Client: The target is a helix-turn-helix domain protein.

Target sequence: MGKQYRDQEYLINVGKRLMEIREAKNITQEKLQELTGLDIRQIGRIERAETNVSISSIKLIADCLKISVSELLDV

Starting nanobody: ELQLVESGGGLVQAGGSLTVSCAASGFTLGGYRNHWSRQAPGKERELVATIGKKGGPVYADTVKGRFTISRDNAKNTLYLQMNSLKPEDTAMYYCARRRTGSPGDTYWGQGTQVTVSG

Predicted structure:
């Protein structure tokens, strides 16, 4: 009856990597919402590591950014 | 003392090539994500390329196909190989490391000027 396992340091690094890749591609959070269908507040929570992002969400984001999952998770 | 020292900038004609380097001391570059950014006069600093700990590069669309980021861990040095240079690439180029596990902590070098004449 515990909470889901959560590696906060890893989530912080993933969120920072997402921000870096978005900035490199000149993609706003609003544009990423358009590309992914994820709500802009959820994108913000992912980037700030305020949520334990699902592997499915990671795959969706990588696909929409036209990168591999391994490039996104190279943290 | 932590240092990032960029070098290799200069004046180059449009269509030419130039490689800028960033030598790190006081820490190991390969333990961090690293990137190159640039700032032209009157413009905001923009991220040009980023490289992950395992060497996965990602590029700004404006430089993709022309620029290559790389890291030589044995020399503790980050590189940006710039080909097919355009006057729009004229800027001060900065290397940076990203701190793992903590928000907001980026360490920057002093920059090296790249000027592309038409």
């Amino acid at each position: 009856m515990g909470k889901q396992y959560r590696d906060q340091e890893y989530l912080i690094n993933v969120g920072k990597r997402l921000m870096e890749i978005r900035e490199a591609k000149n993609i706003t959070q609003e544009k990423l919402q358009e590309l992914t269908g994820l709500d802009i507040r959820q994108i913000g929570r992912i980037e700030r590591a305020e949520t334990n992002v699902s592997i499915s969400s990671i795959k969706l984001i990588a696909d929409c950014l036209k990168i591999s999952v391994s490039e996104l998770l190279d943290v | 003392e932590l240092q990032l020292v960029e070098s290799g900038g200069g004046l180059v004609q449009a269509g030419g090539s130039l490689t800028v380097s960033c030598a790190a001391s006081g820490f190991t570059l390969g333990g961090y994500r690293n990137h190159w950014s640039r700032q032209a006069p009157g413009k905001e600093r923009e991220l040009v390329a980023t490289i992950g700990k395992k060497g996965g590069p990602v590029y700004a669309d404006t430089v993709k196909g022309r620029f290559t980021i790389s890291r030589d861990n044995a020399k503790n040095t980050l590189y940006l190989q710039m080909n097919s240079l355009k006057p729009e690439d004229t800027a001060m180029y900065y290397c940076a490391r990203r701190r793992t596990g903590s928000p907001g902590d980026t360490y920057w070098g002093q920059g090296t000027q790249v000027t592309v004449s038409g």

Consultant: Every structure and change in binding here is a prediction, not a measurement.

Client: Numbering sequentially along each chain, what do the binder substitutions G56→S and T100→R do?

Consultant: They are predicted to improve binding. In CDR2, S56 keeps the backbone hydrogen bonds to target R17 and D74, rests against E71 and D74, and adds a side-chain bond to D74. In CDR3, T100 only grazes target N13, whereas R100 forms a salt bridge with E9. Either substitution could be responsible, and both enter the working design.

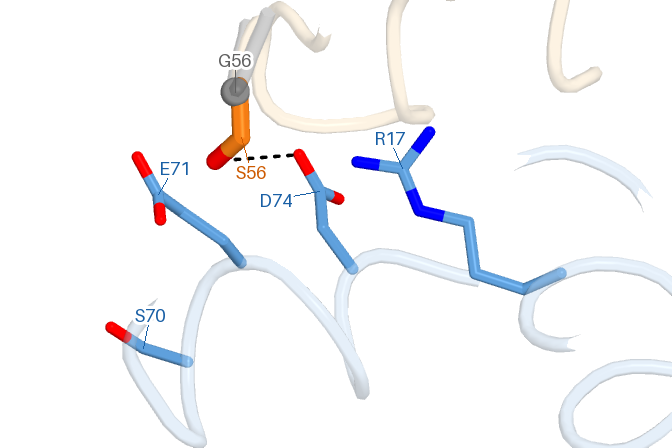
G56→S near target R17, E71 and D74, with the old residue gray, the new one orange and the target blue. Only one of the repeated predictions is pictured each time, with dashes for its possible hydrogen bonds; the text follows the consensus of the predictions, so the two can differ.

Client: What about R33→F in CDR1?

Consultant: Predicted affinity rises, so F33 is kept. The arginine's salt bridge to target E20 and hydrogen bond to N13 go, and the ring lies against N13, K16, R17 and V75. The carbon stretches of those lysine and arginine side chains probably suit a nonpolar neighbour better than another positive charge.

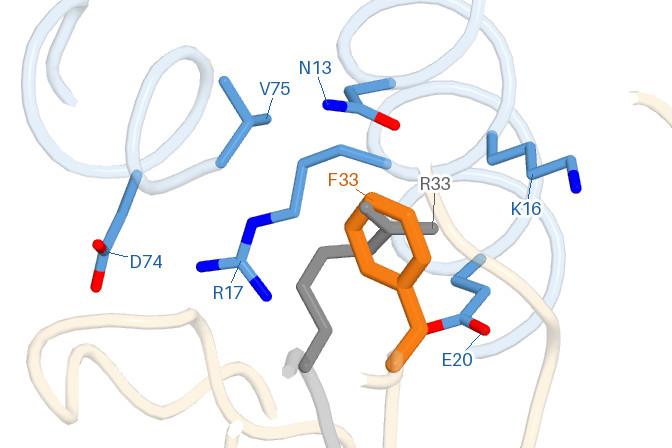
R33→F among target N13, K16, R17, E20 and V75.

Client: And T50→D in CDR2?

Consultant: Predicted affinity falls sharply. T50 touches and hydrogen-bonds to target E20, so aspartate would probably set one negative charge against another. That is an inference, since the mutant cannot be placed reliably on the target. T50 stays.

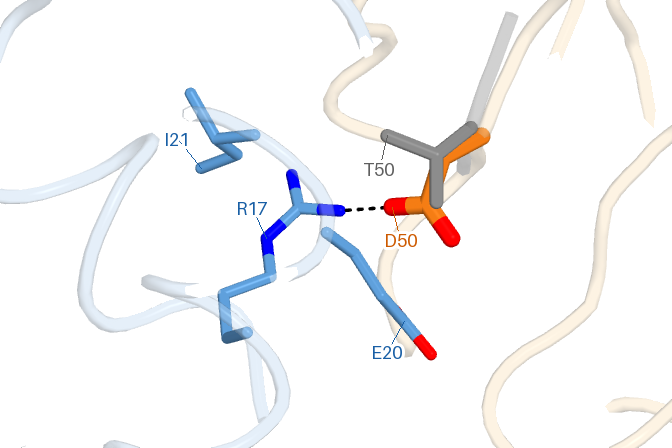
T50→D beside target R17, E20 and I21.

Client: How does G30→S with K54→Q and V58→I fare?

Consultant: Predicted binding is essentially unchanged, and none is adopted. Binder position 30 has no lasting target contact either way, and Q54 keeps the lysine's backbone bond to target D74. I58 extends the valine's contact with target I21 to I67 and E71, without a net benefit in this combination.

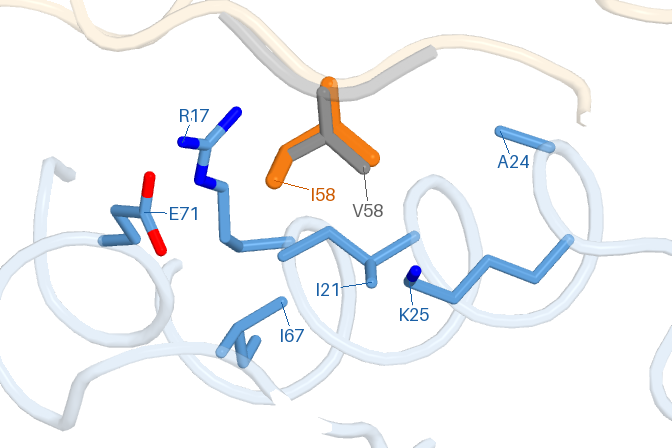
V58→I near target I21, I67 and E71.

Client: What happens with G52→Y, G55→A and Y59→N?

Consultant: Together they are predicted to impair binding severely, and are dropped. In the working design's CDR2, G52 skims target R17 and D74, G55 bonds to D74 through its backbone, and Y59 brushes A24 and K25. The mutant has no dependable bound arrangement. Replacing glycines may crowd or distort the loop, but no single substitution can be blamed.

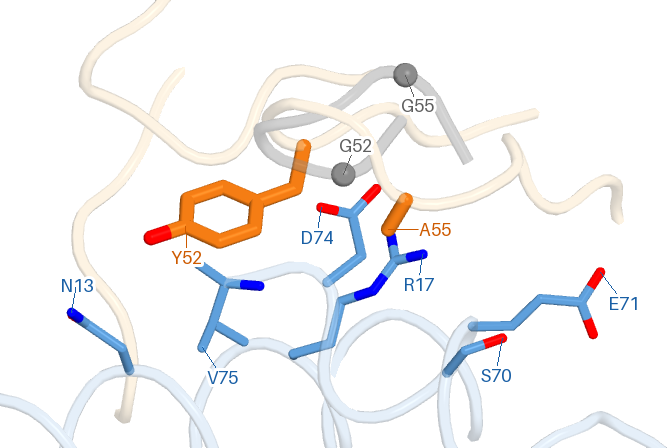
G52→Y and G55→A laid onto the earlier design's pose, near target R17, E71 and D74.

Client: Suppose G30→S and V58→I come with R99→E.

Consultant: Predicted affinity rises, and all three join the working design. S30 stays off the target, I58 adds target E71 to its I21 contact, and E99 retains the backbone bond to target K16. Binder H35 also gains a hydrogen bond to target E20. Swapping positive for negative near K16 plausibly helps, especially as the other two substitutions bring no gain alongside K54→Q, but R99→E is not isolated here.

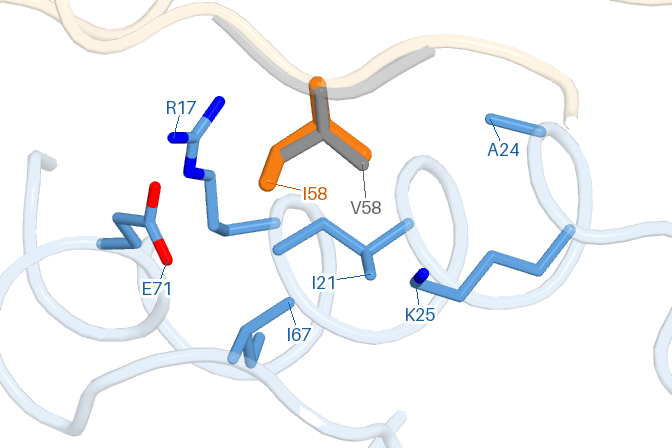
V58→I with target I21, K25 and E71.

Client: What about K54→Q with G104→Q?

Consultant: Predicted affinity falls steeply, so neither is kept. Q54 holds target D74 as lysine does, while Q104 in CDR3 merely brushes target K16 and M19, where glycine brushes K16. These contacts do not explain the loss, though K54→Q's earlier appearance in a neutral mutant points toward position 104.

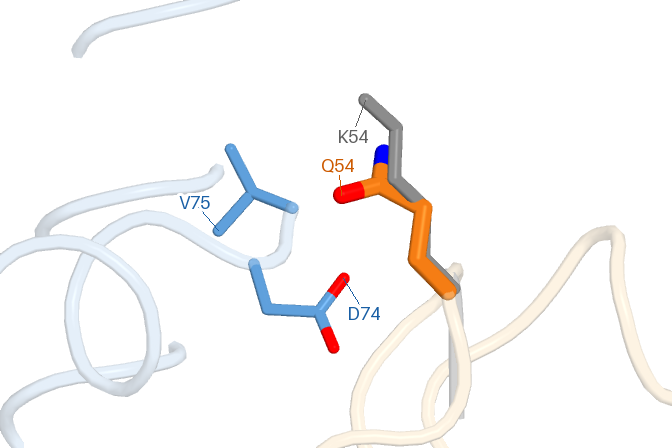
K54→Q beside target D74 and V75.

Client: And G104→Q alone?

Consultant: By itself it is predicted to impair binding severely, so G104 stays. Its contact with target K16 remains marginal, but binder F33 loses contact with target R17, and binder H35 loses its bond to E20. Glycine may permit a CDR3 shape that glutamine cannot easily adopt.

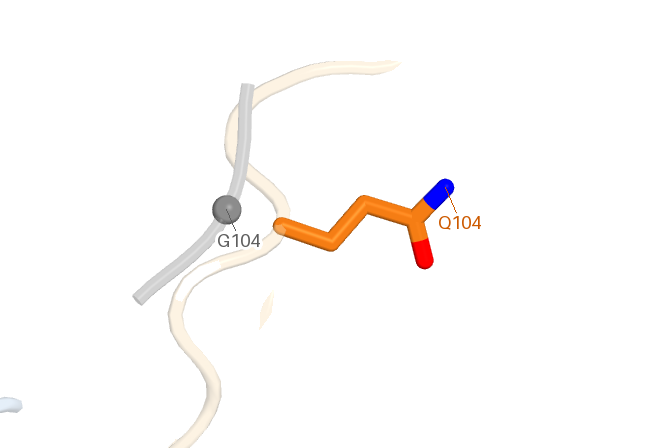
G104→Q, with no target residue close enough to draw.

Client: What does I58→T do?

Consultant: Predicted affinity falls, and I58 remains. Isoleucine lies against target I21 and E71; threonine touches I21 and K25 and hydrogen-bonds to E71. The new bond apparently does not make up for having a smaller, more polar side chain beside hydrophobic I21.

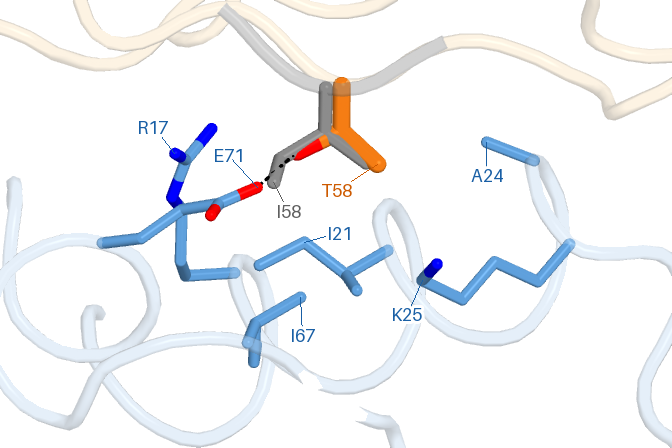
I58→T near target I21, K25 and E71.

Client: How about G31→D, N34→M and K54→Q?

Consultant: Predicted affinity holds steady, leaving the working design as it is. In CDR1, position 31 makes no stable contact before or after, and M34 gives up only the asparagine's faint touch on target E20. Q54 preserves the contacts with target D74, so little that matters seems to move.

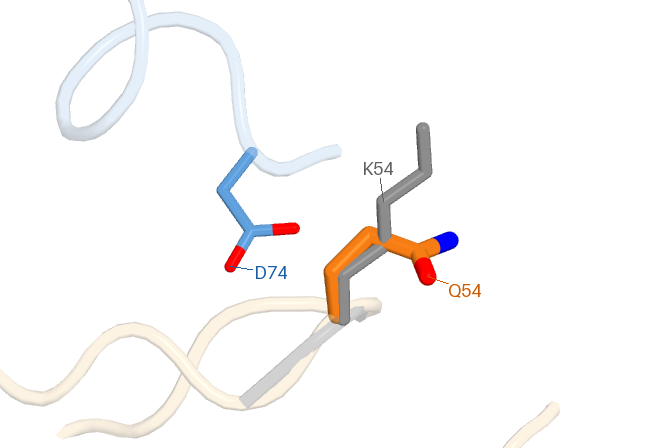
K54→Q next to target D74.

Client: And K54→Q with P103→K?

Consultant: There is no appreciable change in predicted binding, and neither is adopted. Q54 again meets target D74. P103 skims target I12 and K16, whereas K103 makes a backbone bond to K16, as binder G101 now does too. Binder F33 loses contact with target R17, so gains and losses may cancel.

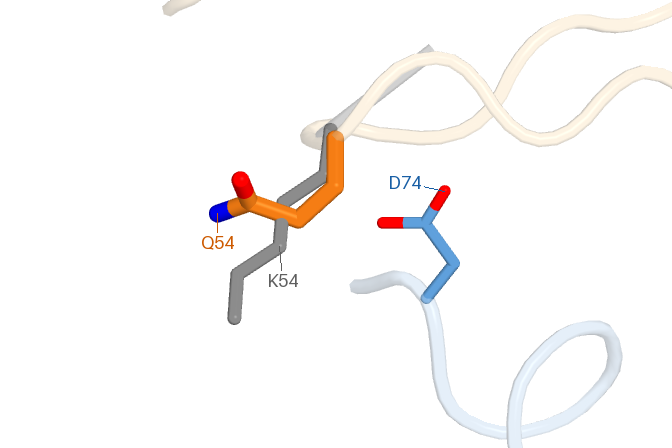
K54→Q with target D74.

Client: What comes of T50→H, S56→E and G101→Y?

Consultant: Predicted affinity falls a long way, and the mutant is set aside. In the working design, T50 hydrogen-bonds to target E20, S56 to D74, and the G101 backbone to N13. No trustworthy complex emerges for the mutant. Glutamate could be repelled by target E71 and D74, and either ring could crowd its site, but these possibilities cannot be separated.

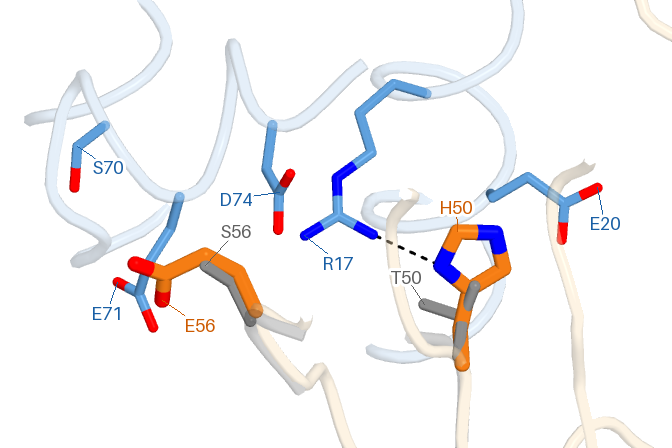
S56→E and T50→H near target R17, E20, E71 and D74.

Client: What does K54→Q do on its own?

Consultant: Predicted binding stays about level, so K54 remains. Both residues lean on target D74 and bond to it through the backbone. The lysine's charge therefore seems dispensable, even beside an acidic residue.

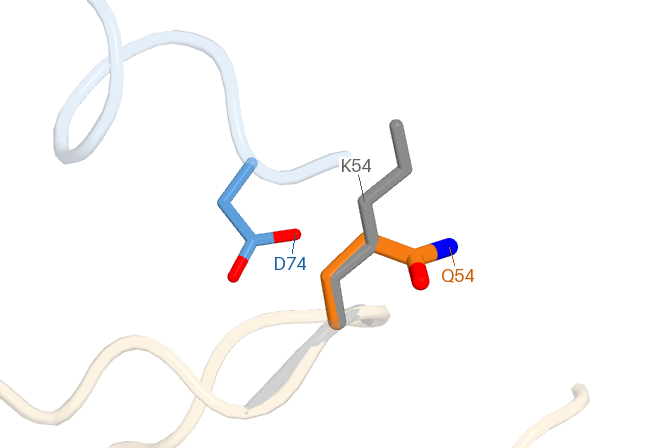
K54→Q alongside target D74.

Client: What about F33→L, E99→K and S102→T?

Consultant: This mutant is predicted to impair binding greatly and is not kept. L33 touches target K16, R17 and V75 but lacks the ring's contact with N13. K99 and T102 preserve the backbone bonds to target K16, although K99 brings positive charge back near that lysine. The lost ring and reversed charge are both plausible causes, and T102 cannot be cleared.

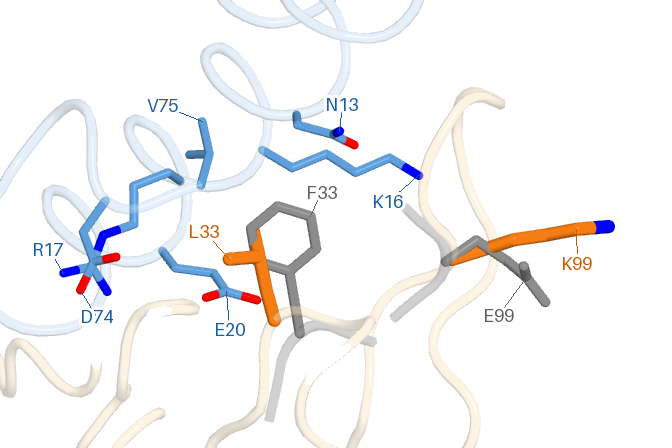
F33→L and E99→K near target N13, K16, R17 and E20.

Client: And F33→Y with S56→H?

Consultant: Predicted affinity falls heavily, so F33 and S56 stay. Y33 hydrogen-bonds to the backbone of target N13 but no longer lies against K16 and R17, and binder H35 loses its bond to target E20. H56 keeps the serine's contacts and adds target S70. The tyrosine hydroxyl may draw the ring out of place, though the histidine's bulk could also cost something.

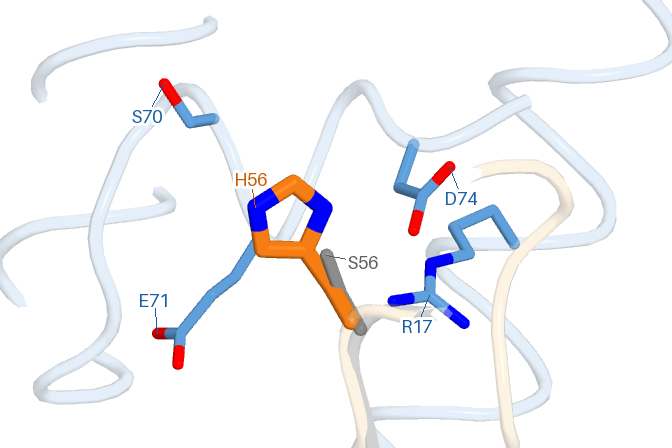
S56→H among target R17, S70, E71 and D74.

Client: How does G31→D with G104→Q fare?

Consultant: The pair is predicted to impair binding severely and is dropped. Neither new residue has a steady target contact, and G104's light touch on target K16 disappears. Binder H35 loses its bond to target E20, as with G104→Q alone, which again suggests an indirect effect of replacing that glycine.

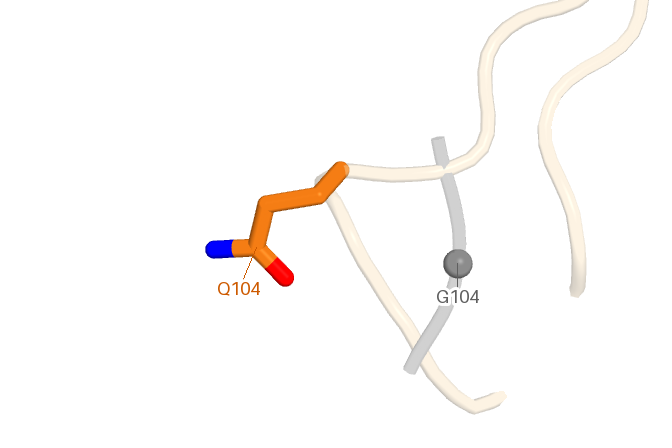
G104→Q with the old binder laid onto the new pose and no target residue near enough to draw.

Client: And G31→D by itself?

Consultant: Predicted affinity hardly moves, and G31 stays. Neither glycine nor aspartate engages the target consistently here, which supports G104→Q as the source of the previous loss.

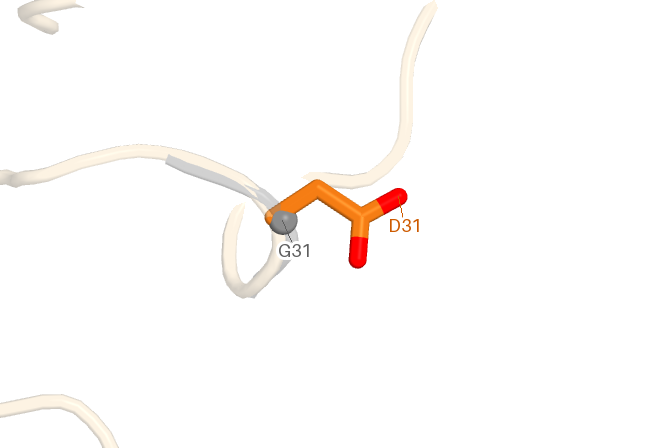
G31→D, with no target residue within drawing range.

Client: What do K53→V and R100→K do?

Consultant: They are predicted to impair binding and are left out. V53 keeps the backbone bonds to target D74 and the contact with V75. In the current working design, R100 no longer bridges to target E9 and only grazes N13 and V75; K100 sits more firmly against N13. However, binder F33 loses target R17 and binder H35 loses its bond to E20. Those shifts may explain the loss, but either substitution could cause them.

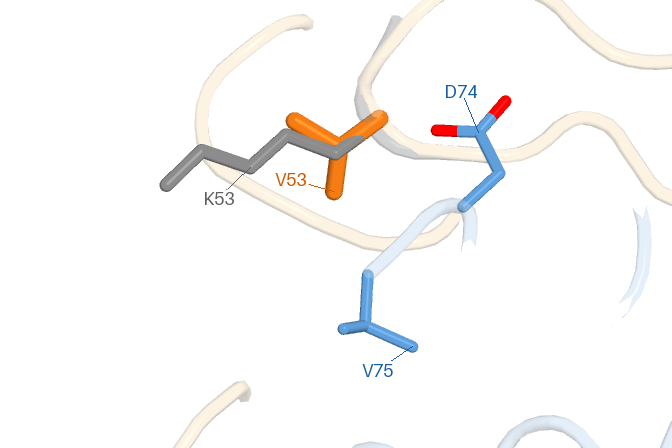
K53→V beside target D74 and V75.

Client: What about G101→Q?

Consultant: Predicted affinity falls, so G101 stays. Glutamine reaches target E9 but gives up the glycine's backbone bond to N13, and binder framework residue L47 loses contact with target E20. A side chain here probably shifts CDR3 away from its close backbone approach.

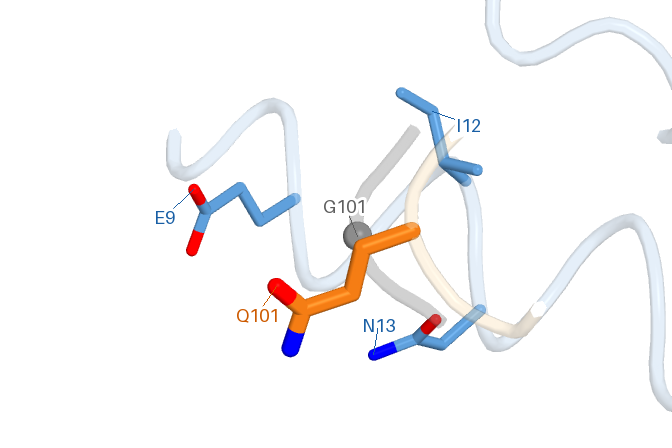
G101→Q near target E9, I12 and N13.

Client: Which design comes out best overall?

Consultant: The one carrying G30→S, R33→F, G56→S, V58→I, R99→E and T100→R. Its predicted binding is far better than the starting nanobody's, and its interface is modelled with confidence.

Final sequence: ELQLVESGGGLVQAGGSLTVSCAASGFTLSGYFNHWSRQAPGKERELVATIGKKGSPIYADTVKGRFTISRDNAKNTLYLQMNSLKPEDTAMYYCARRERGSPGDTYWGQGTQVTVSG

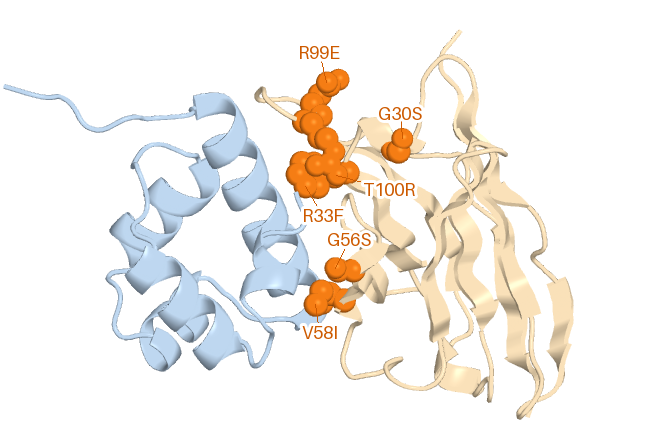
The whole final complex, with the target pale blue, the binder pale orange and side chains that differ from the start as orange spheres.

Client: So what does this target want from a binder?

Consultant: The predictions favor phenylalanine at binder position 33, against target N13, K16 and R17, and a nonpolar side chain such as isoleucine at 58, against I21. Target E20 takes hydrogen bonds from binder H35 and T50 and a salt bridge from R98, which also pairs with target E23. Binder L47 covers target E20 and A24.

Much of the remaining interface is backbone. Binder residues 53 to 56 grip target D74, with a small serine at 56 adding a side-chain bond. Binder E99, G101 and S102 bond to target K16 and N13, and an acidic residue at 99 appears to suit that positive patch.

The predictions argue against aspartate at 50, threonine at 58, and glutamine in place of glycine at 101 or 104. Leucine or tyrosine at 33 and larger residues at 52, 55 or 56 are suspect too, though only from combined mutants. Binder positions 31 and 54 tolerate the substitutions tried, with no predicted gain.